Nanobody variants against the PH domain of Niban 2

The target was the pleckstrin homology (PH) domain of the human protein Niban 2. The site comprised several beta strands and their neighbouring loops, a surface that mixed prolines and small aliphatic residues with polar and charged ones. All structures and binding effects here were computed, not measured, and may be mistaken.

Target sequence: RIVFSGNLFQHQEDSKKWRNRFSLVPHNYGLVLYENKAAYERQVPPRAVINSAGYKILTSVDQYLELIGNSLPGTTAKSGSAPILKCPTQFPLILWHPYARHYYFCMMTEAEQDKWQAVLQDCIR

Starting nanobody (VHH) sequence: QLQLVESGGGLVQAGGSMRLSCAASRNDFNLYAGWHRQAPGKQRELVAKILGGVITYADSVKGRFTISRDNTKNTVYLQMNSLKVEDTAVYYCAAVTSQAQRLYWGQGTQVTVSS

Numbering runs sequentially along each chain and follows no antibody scheme. In the starting model, binder residues Y32, H36, A94, L103 and W105 gathered around target P45. Binder L31, V96 and Q101 covered the nearby target residues P46, A48, V49 and Y103, and binder R102 formed a salt bridge with target D14. Each variant was made from, and compared with, the best binder design up to that point, called the parent.

1. A94->S, at the base of CDR3, left predicted affinity about the same. Serine rested against target P45 as alanine had. Binder H36 gained a hydrogen bond to the backbone of target Q43, while binder Q101 lost contact with target A48. The added hydroxyl seemed to fit without offering a net benefit, and the parent was retained.

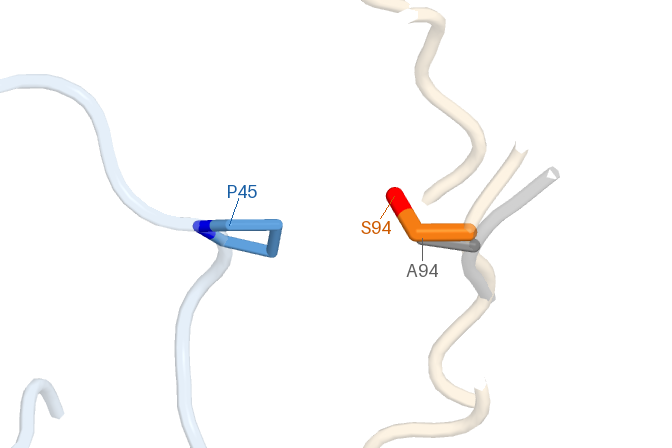
A94->S beside target P45, with the old side chain in gray, the new one in orange and the target in blue. Only one of the repeated predictions is pictured each time, with dashes for its possible hydrogen bonds; some don't hold up in repeat predictions, and the text doesn't count them.

2. L103->K, in CDR3, was predicted to diminish binding sharply. Leucine had been part of the cluster around target P45, and with lysine the binder could not be placed reliably. A charge was probably unwelcome against the nonpolar proline ring, which offers nothing to replace the water a lysine would shed. Leucine stayed.

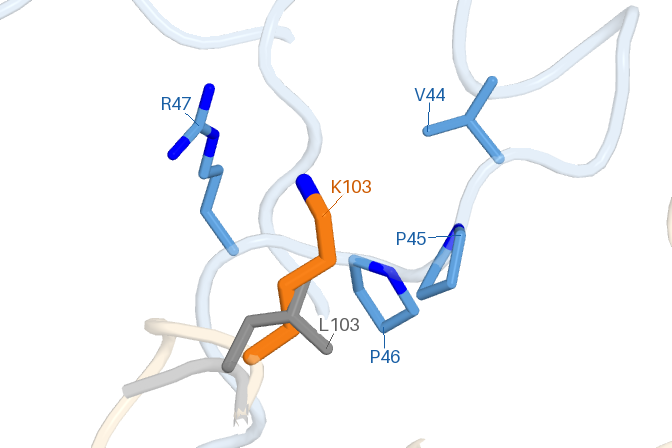
L103->K laid onto the parent's pose, with target V44, P45, P46 and R47.

3. Q101->L, in CDR3, came out far behind in the prediction. Glutamine had lain against target A48 and Y103, contacts that might seem to suit leucine, yet the variant gave no dependable model of the complex. The polar end of the side chain may have mattered, since target Q10 and R101 were also nearby. The edit was dropped.

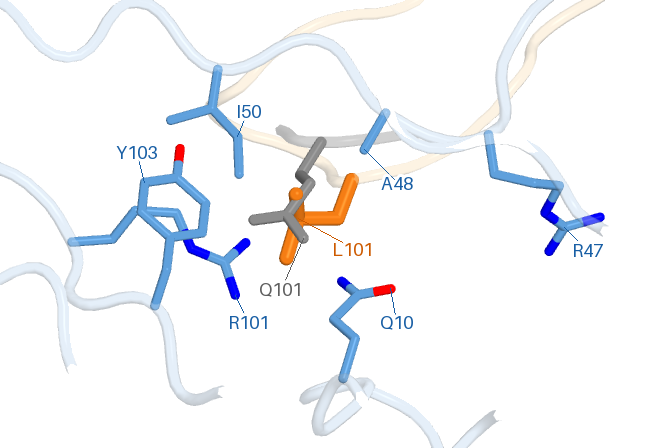
Q101->L among target Q10, R47, A48, I50, R101 and Y103.

4. L31->F, in CDR1, underperformed badly in silico. Leucine had made a hydrophobic contact with target V49, whereas the phenylalanine variant had no well-defined binding position. Both side chains are nonpolar, so the size or rigid shape of the ring was the likelier problem. The parent was kept.

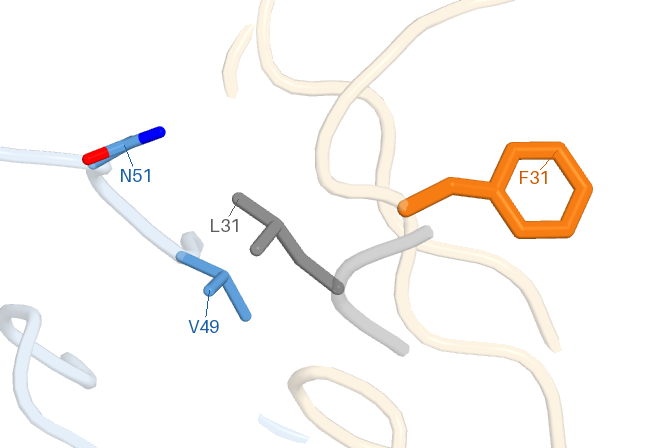
L31->F next to target V49 and N51.

5. T56->L, in CDR2, was predicted to destabilize the complex severely. Threonine had only grazed target Q43, yet after the edit the binder's placement became uncertain. So slight a contact did not explain so large an effect. Threonine was retained.

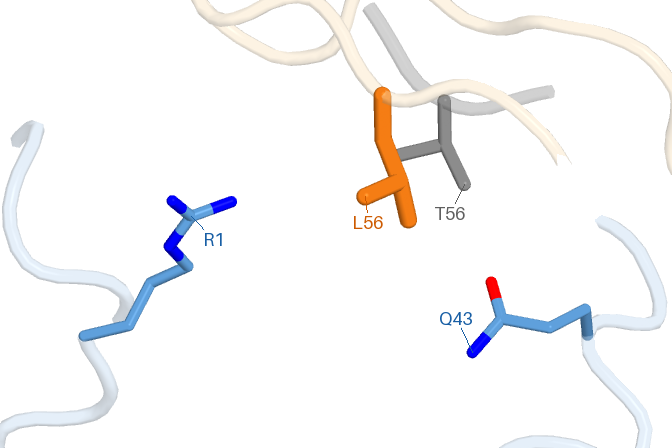
T56->L with target R1 and Q43.

6. Q101->D, in CDR3, was predicted to boost binding greatly. Aspartate kept the contact with target A48, gave up the one with target Y103, and formed a salt bridge with target R101. It also hydrogen bonded to target Q10, to the backbone of target E13 and, through its own backbone, to target Q12. Elsewhere, binder L51 met target V32, and the backbone of binder S98 bonded to target R101. A short, negative side chain apparently suited this group of hydrogen bond donors and its arginine. The variant became the parent.

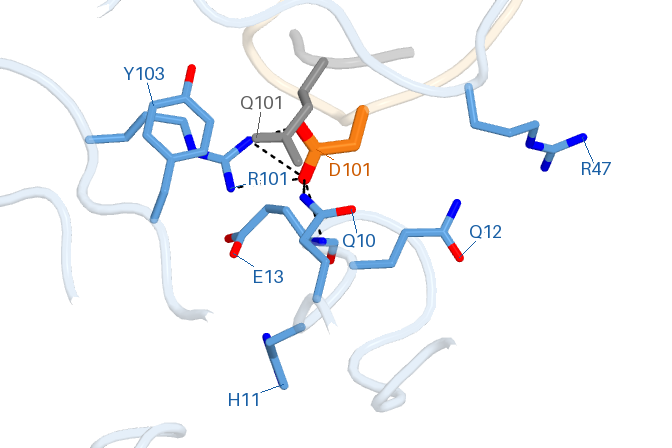
Q101->D surrounded by target Q10, H11, Q12, E13, R47, R101 and Y103.

7. Q99->T, in CDR3, came out level in the prediction. The backbone of glutamine had hydrogen bonded to target R101, while threonine only brushed target E13 and R101. That bond appeared to contribute little, and the edit was not carried forward.

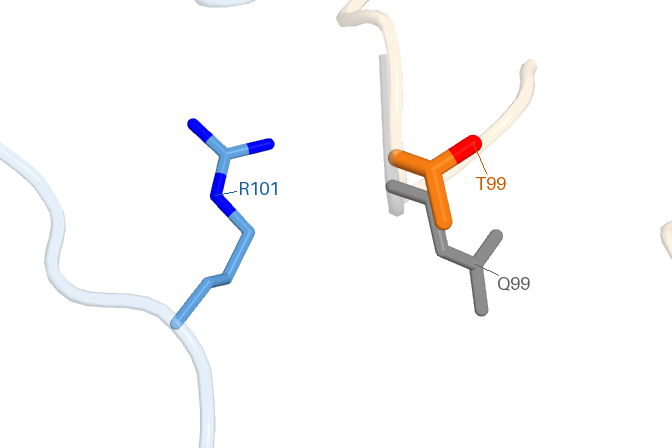
Q99->T near target R101.

8. G52->L, in CDR2, outperformed the parent in silico. Glycine, with no side chain, had scarcely reached target Y29. Leucine lay against target G30 and V49 and made a backbone hydrogen bond to target N28, which binder V54 now touched as well. The gain plausibly came from covering nonpolar surface that glycine had left open. This variant took over as parent.

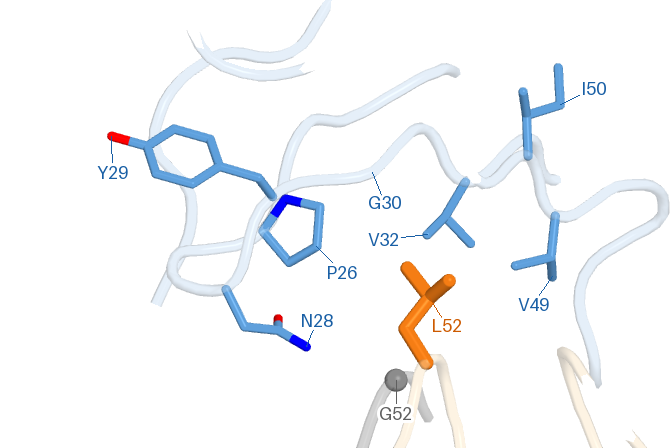
G52->L facing target N28, Y29, G30, V32 and V49.

9. D28->A, in CDR1, made no appreciable difference to predicted binding. Neither residue held a lasting contact with the target, which probably explained why removing the charge mattered so little. The parent stood.

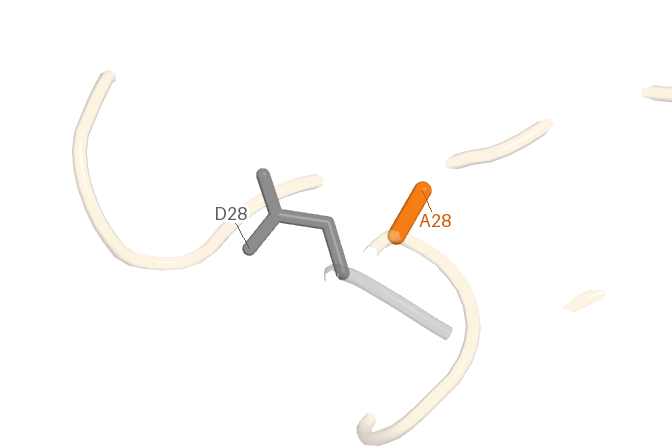
D28->A, with no target residue near enough to be drawn.

10. Y32->F, in CDR1, performed on a par with the parent in silico. Phenylalanine sat against target P45 and P46 just as tyrosine had, although binder V96 lost contact with target V49. Aromatic rings often stack well on prolines, and the hydroxyl seemed dispensable here. Tyrosine remained.

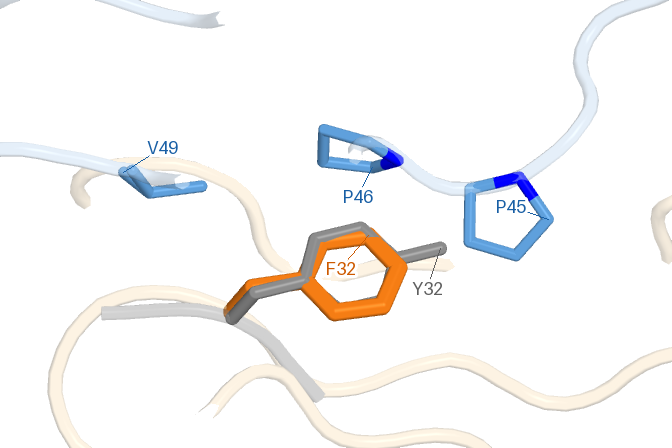
Y32->F alongside target P45, P46 and V49.

11. Q99->M, in CDR3, left predicted affinity essentially unchanged. Both side chains made only glancing contact with target E13 and R101. Together with the threonine variant, this suggested a peripheral position with little preference for polarity or shape. The edit was set aside.

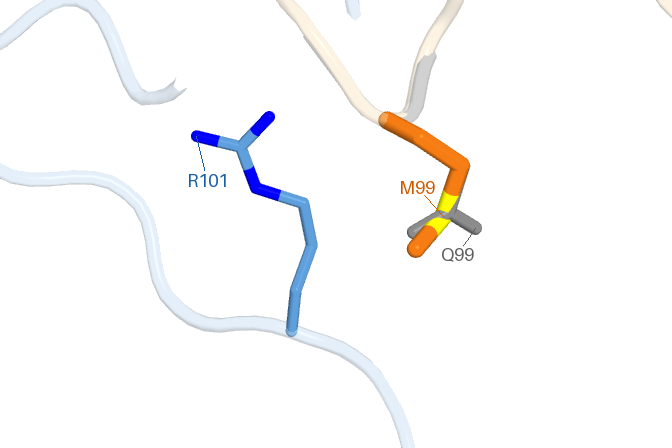
Q99->M near target R101.

12. With D101->K, in CDR3, predicted affinity was far lower. Lysine kept no stable contact, so the salt bridge with target R101, the hydrogen bonds to target Q10, Q12 and E13, and the contact with target A48 all disappeared. Binder L52, S98 and A100 also lost their links to target G30, R101 and D14, respectively. A longer, positive side chain was probably repelled by the arginine that had paired with aspartate. Aspartate was kept.

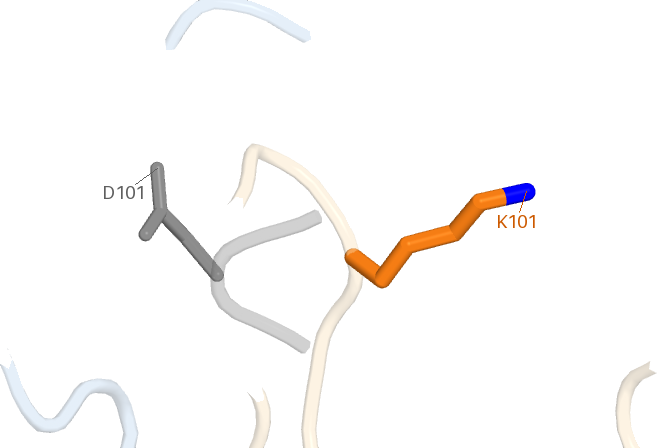
D101->K with the parent laid onto the variant's pose and no target residue within drawing range.

13. V54->L, in CDR2, was predicted to leave the complex about as stable as before. Valine had rested on target N28, whereas leucine merely skimmed target H27 and N28. Extra hydrophobic bulk seemed to offer nothing beside these polar residues, and the parent was unchanged.

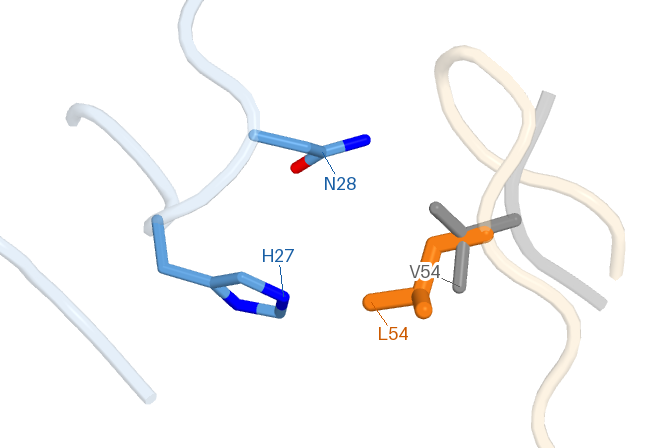
V54->L beside target H27 and N28.

14. A100->H, in CDR3, roughly tied with the parent in the prediction. Each residue leaned on target D14 and shared a backbone-to-backbone hydrogen bond with it. Such a bond does not call for a particular side chain, which may be why the larger ring was tolerated. Alanine stayed.

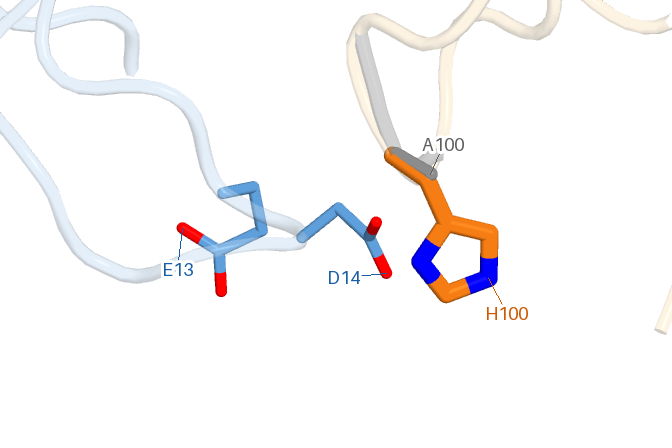
A100->H with target E13 and D14.

15. D28->V, in CDR1, had no clear effect on predicted affinity. Valine, like aspartate and alanine, found no consistent partner on the target. Binder V96 lost its contact with target V49, again at no evident cost. The edit was not adopted.

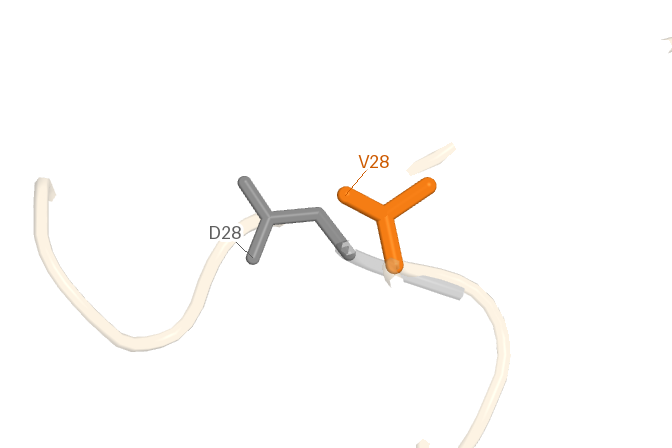
D28->V, with no target residue close enough to show.

16. Y32->H, in CDR1, about matched the parent in silico. The smaller histidine ring still met target P46 but no longer target P45. Other binder residues around that proline may have made the loss easy to absorb. Tyrosine was retained.

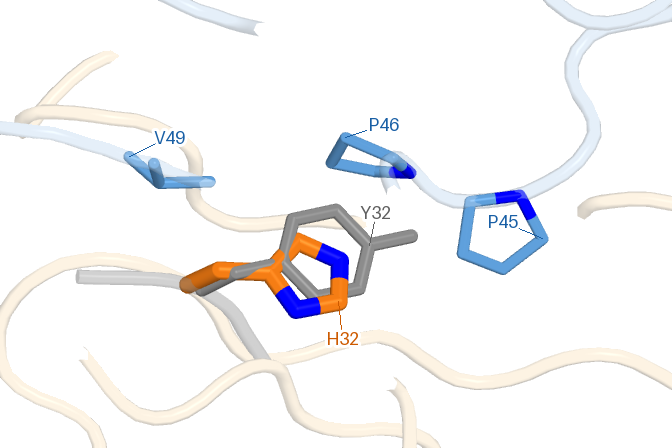
Y32->H next to target P45, P46 and V49.

17. Y32->R + S98->Y + A100->T, spanning CDR1 and CDR3, was predicted to diminish binding heavily. In the parent, binder Y32 had covered target P45 and P46, binder S98 had made a backbone hydrogen bond to target R101, and binder A100 had engaged target D14. The variant yielded no trustworthy arrangement of the two chains. Loss of the ring at position 32 or crowding at 98 could have contributed, but none of these edits was tested alone, so the cause was unresolved. All three were discarded.

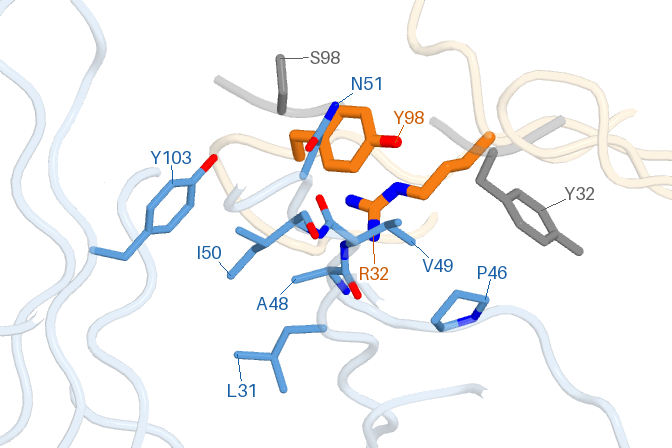
Y32->R + S98->Y laid onto the parent's pose, with target residues including P46, A48, V49, N51 and Y103.

18. L31->N, in CDR1, came out about even in the prediction. Asparagine preserved the contact with target V49 and added a hydrogen bond to its backbone, while binder L52 reached target N51. The new bond may have offset the loss of hydrophobic character. Unlike phenylalanine, asparagine is close to leucine in shape, which fitted the idea of limited room here. Leucine was kept.

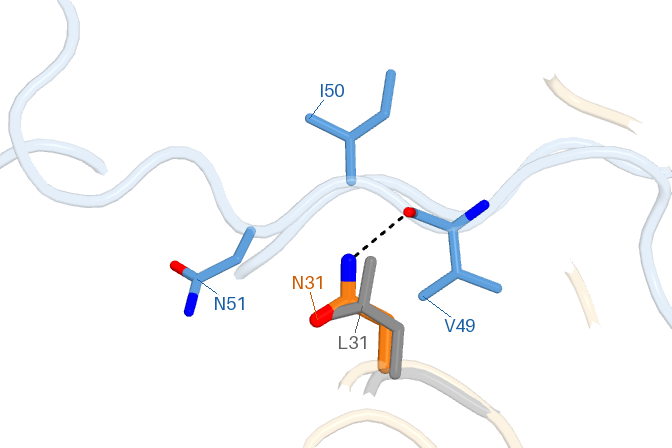
L31->N beside target V49, I50 and N51.

19. D28->A + V54->T + L103->A, one edit in each CDR, was predicted to stabilize the complex. Binder position 28 still had no lasting target contact. Threonine 54, similar to valine in shape but bearing a hydroxyl, turned a simple contact with target N28 into a hydrogen bond, and alanine 103 still touched target P45. Binder L52 gained contact with target N51, and the backbone of binder D101 bonded to target R47 in place of target Q12. Binder A100 lost its hold on target D14. Since D28->A alone had been neutral, the other edits were the likelier contributors, though their effects could not be separated. All three were carried forward.

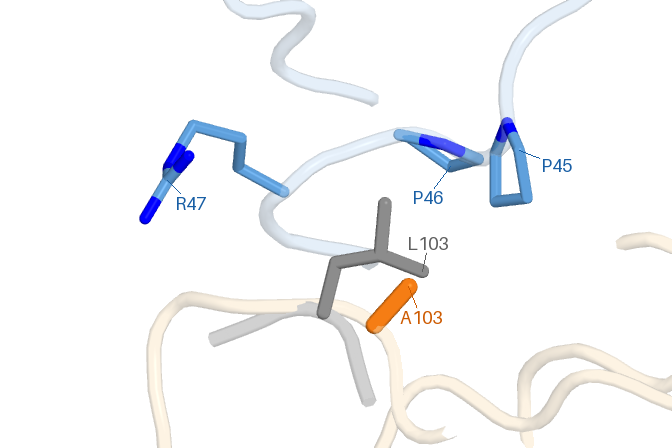
L103->A with target P45, P46 and R47.

The best design overall was variant 19, which carried D28->A + G52->L + V54->T + Q101->D + L103->A relative to the start. It came out far ahead of the starting nanobody in the prediction, and its interface was modelled with confidence.

Final sequence: QLQLVESGGGLVQAGGSMRLSCAASRNAFNLYAGWHRQAPGKQRELVAKILLGTITYADSVKGRFTISRDNTKNTVYLQMNSLKVEDTAVYYCAAVTSQADRAYWGQGTQVTVSS

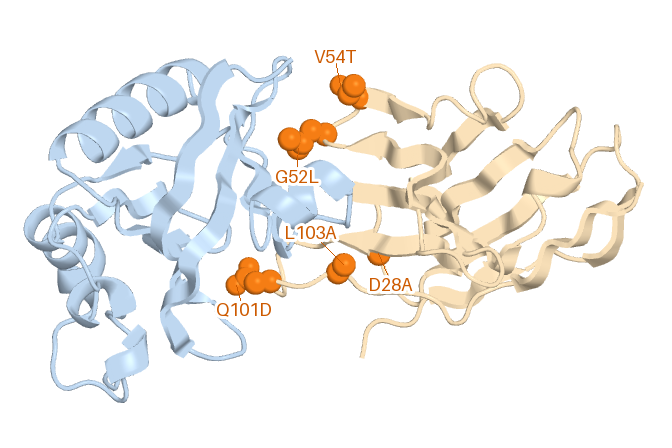
The whole final complex, with the target in pale blue, the binder in pale orange and the side chains that differ from the start as orange spheres.

The predictions favored a binder that matched three parts of this target. At the polar patch formed by target Q10, Q12, E13 and R101, they strongly preferred aspartate at binder position 101, where it supplied a salt bridge and hydrogen bonds. Around target N28, G30 and V49, they favored leucine over glycine at binder position 52, next to binder L51 on target V32 and V49. A hydrogen-bonding threonine at binder position 54 fitted there too, although its own contribution was not isolated.

The third part was the target's proline pair, P45 and P46, covered by binder Y32, H36, V96, A103 and W105. Here the predictions accepted tyrosine, phenylalanine or histidine at binder position 32 and a nonpolar leucine or alanine at 103. Close by, binder position 31 suited a medium-sized leucine or asparagine against target V49. Single edits at binder positions 28, 94, 99 and 100 changed little. The choices to avoid, as far as the predictions showed, were lysine at binder position 101 or 103, leucine at 101 or 56, phenylalanine at 31, and the combination Y32->R + S98->Y + A100->T.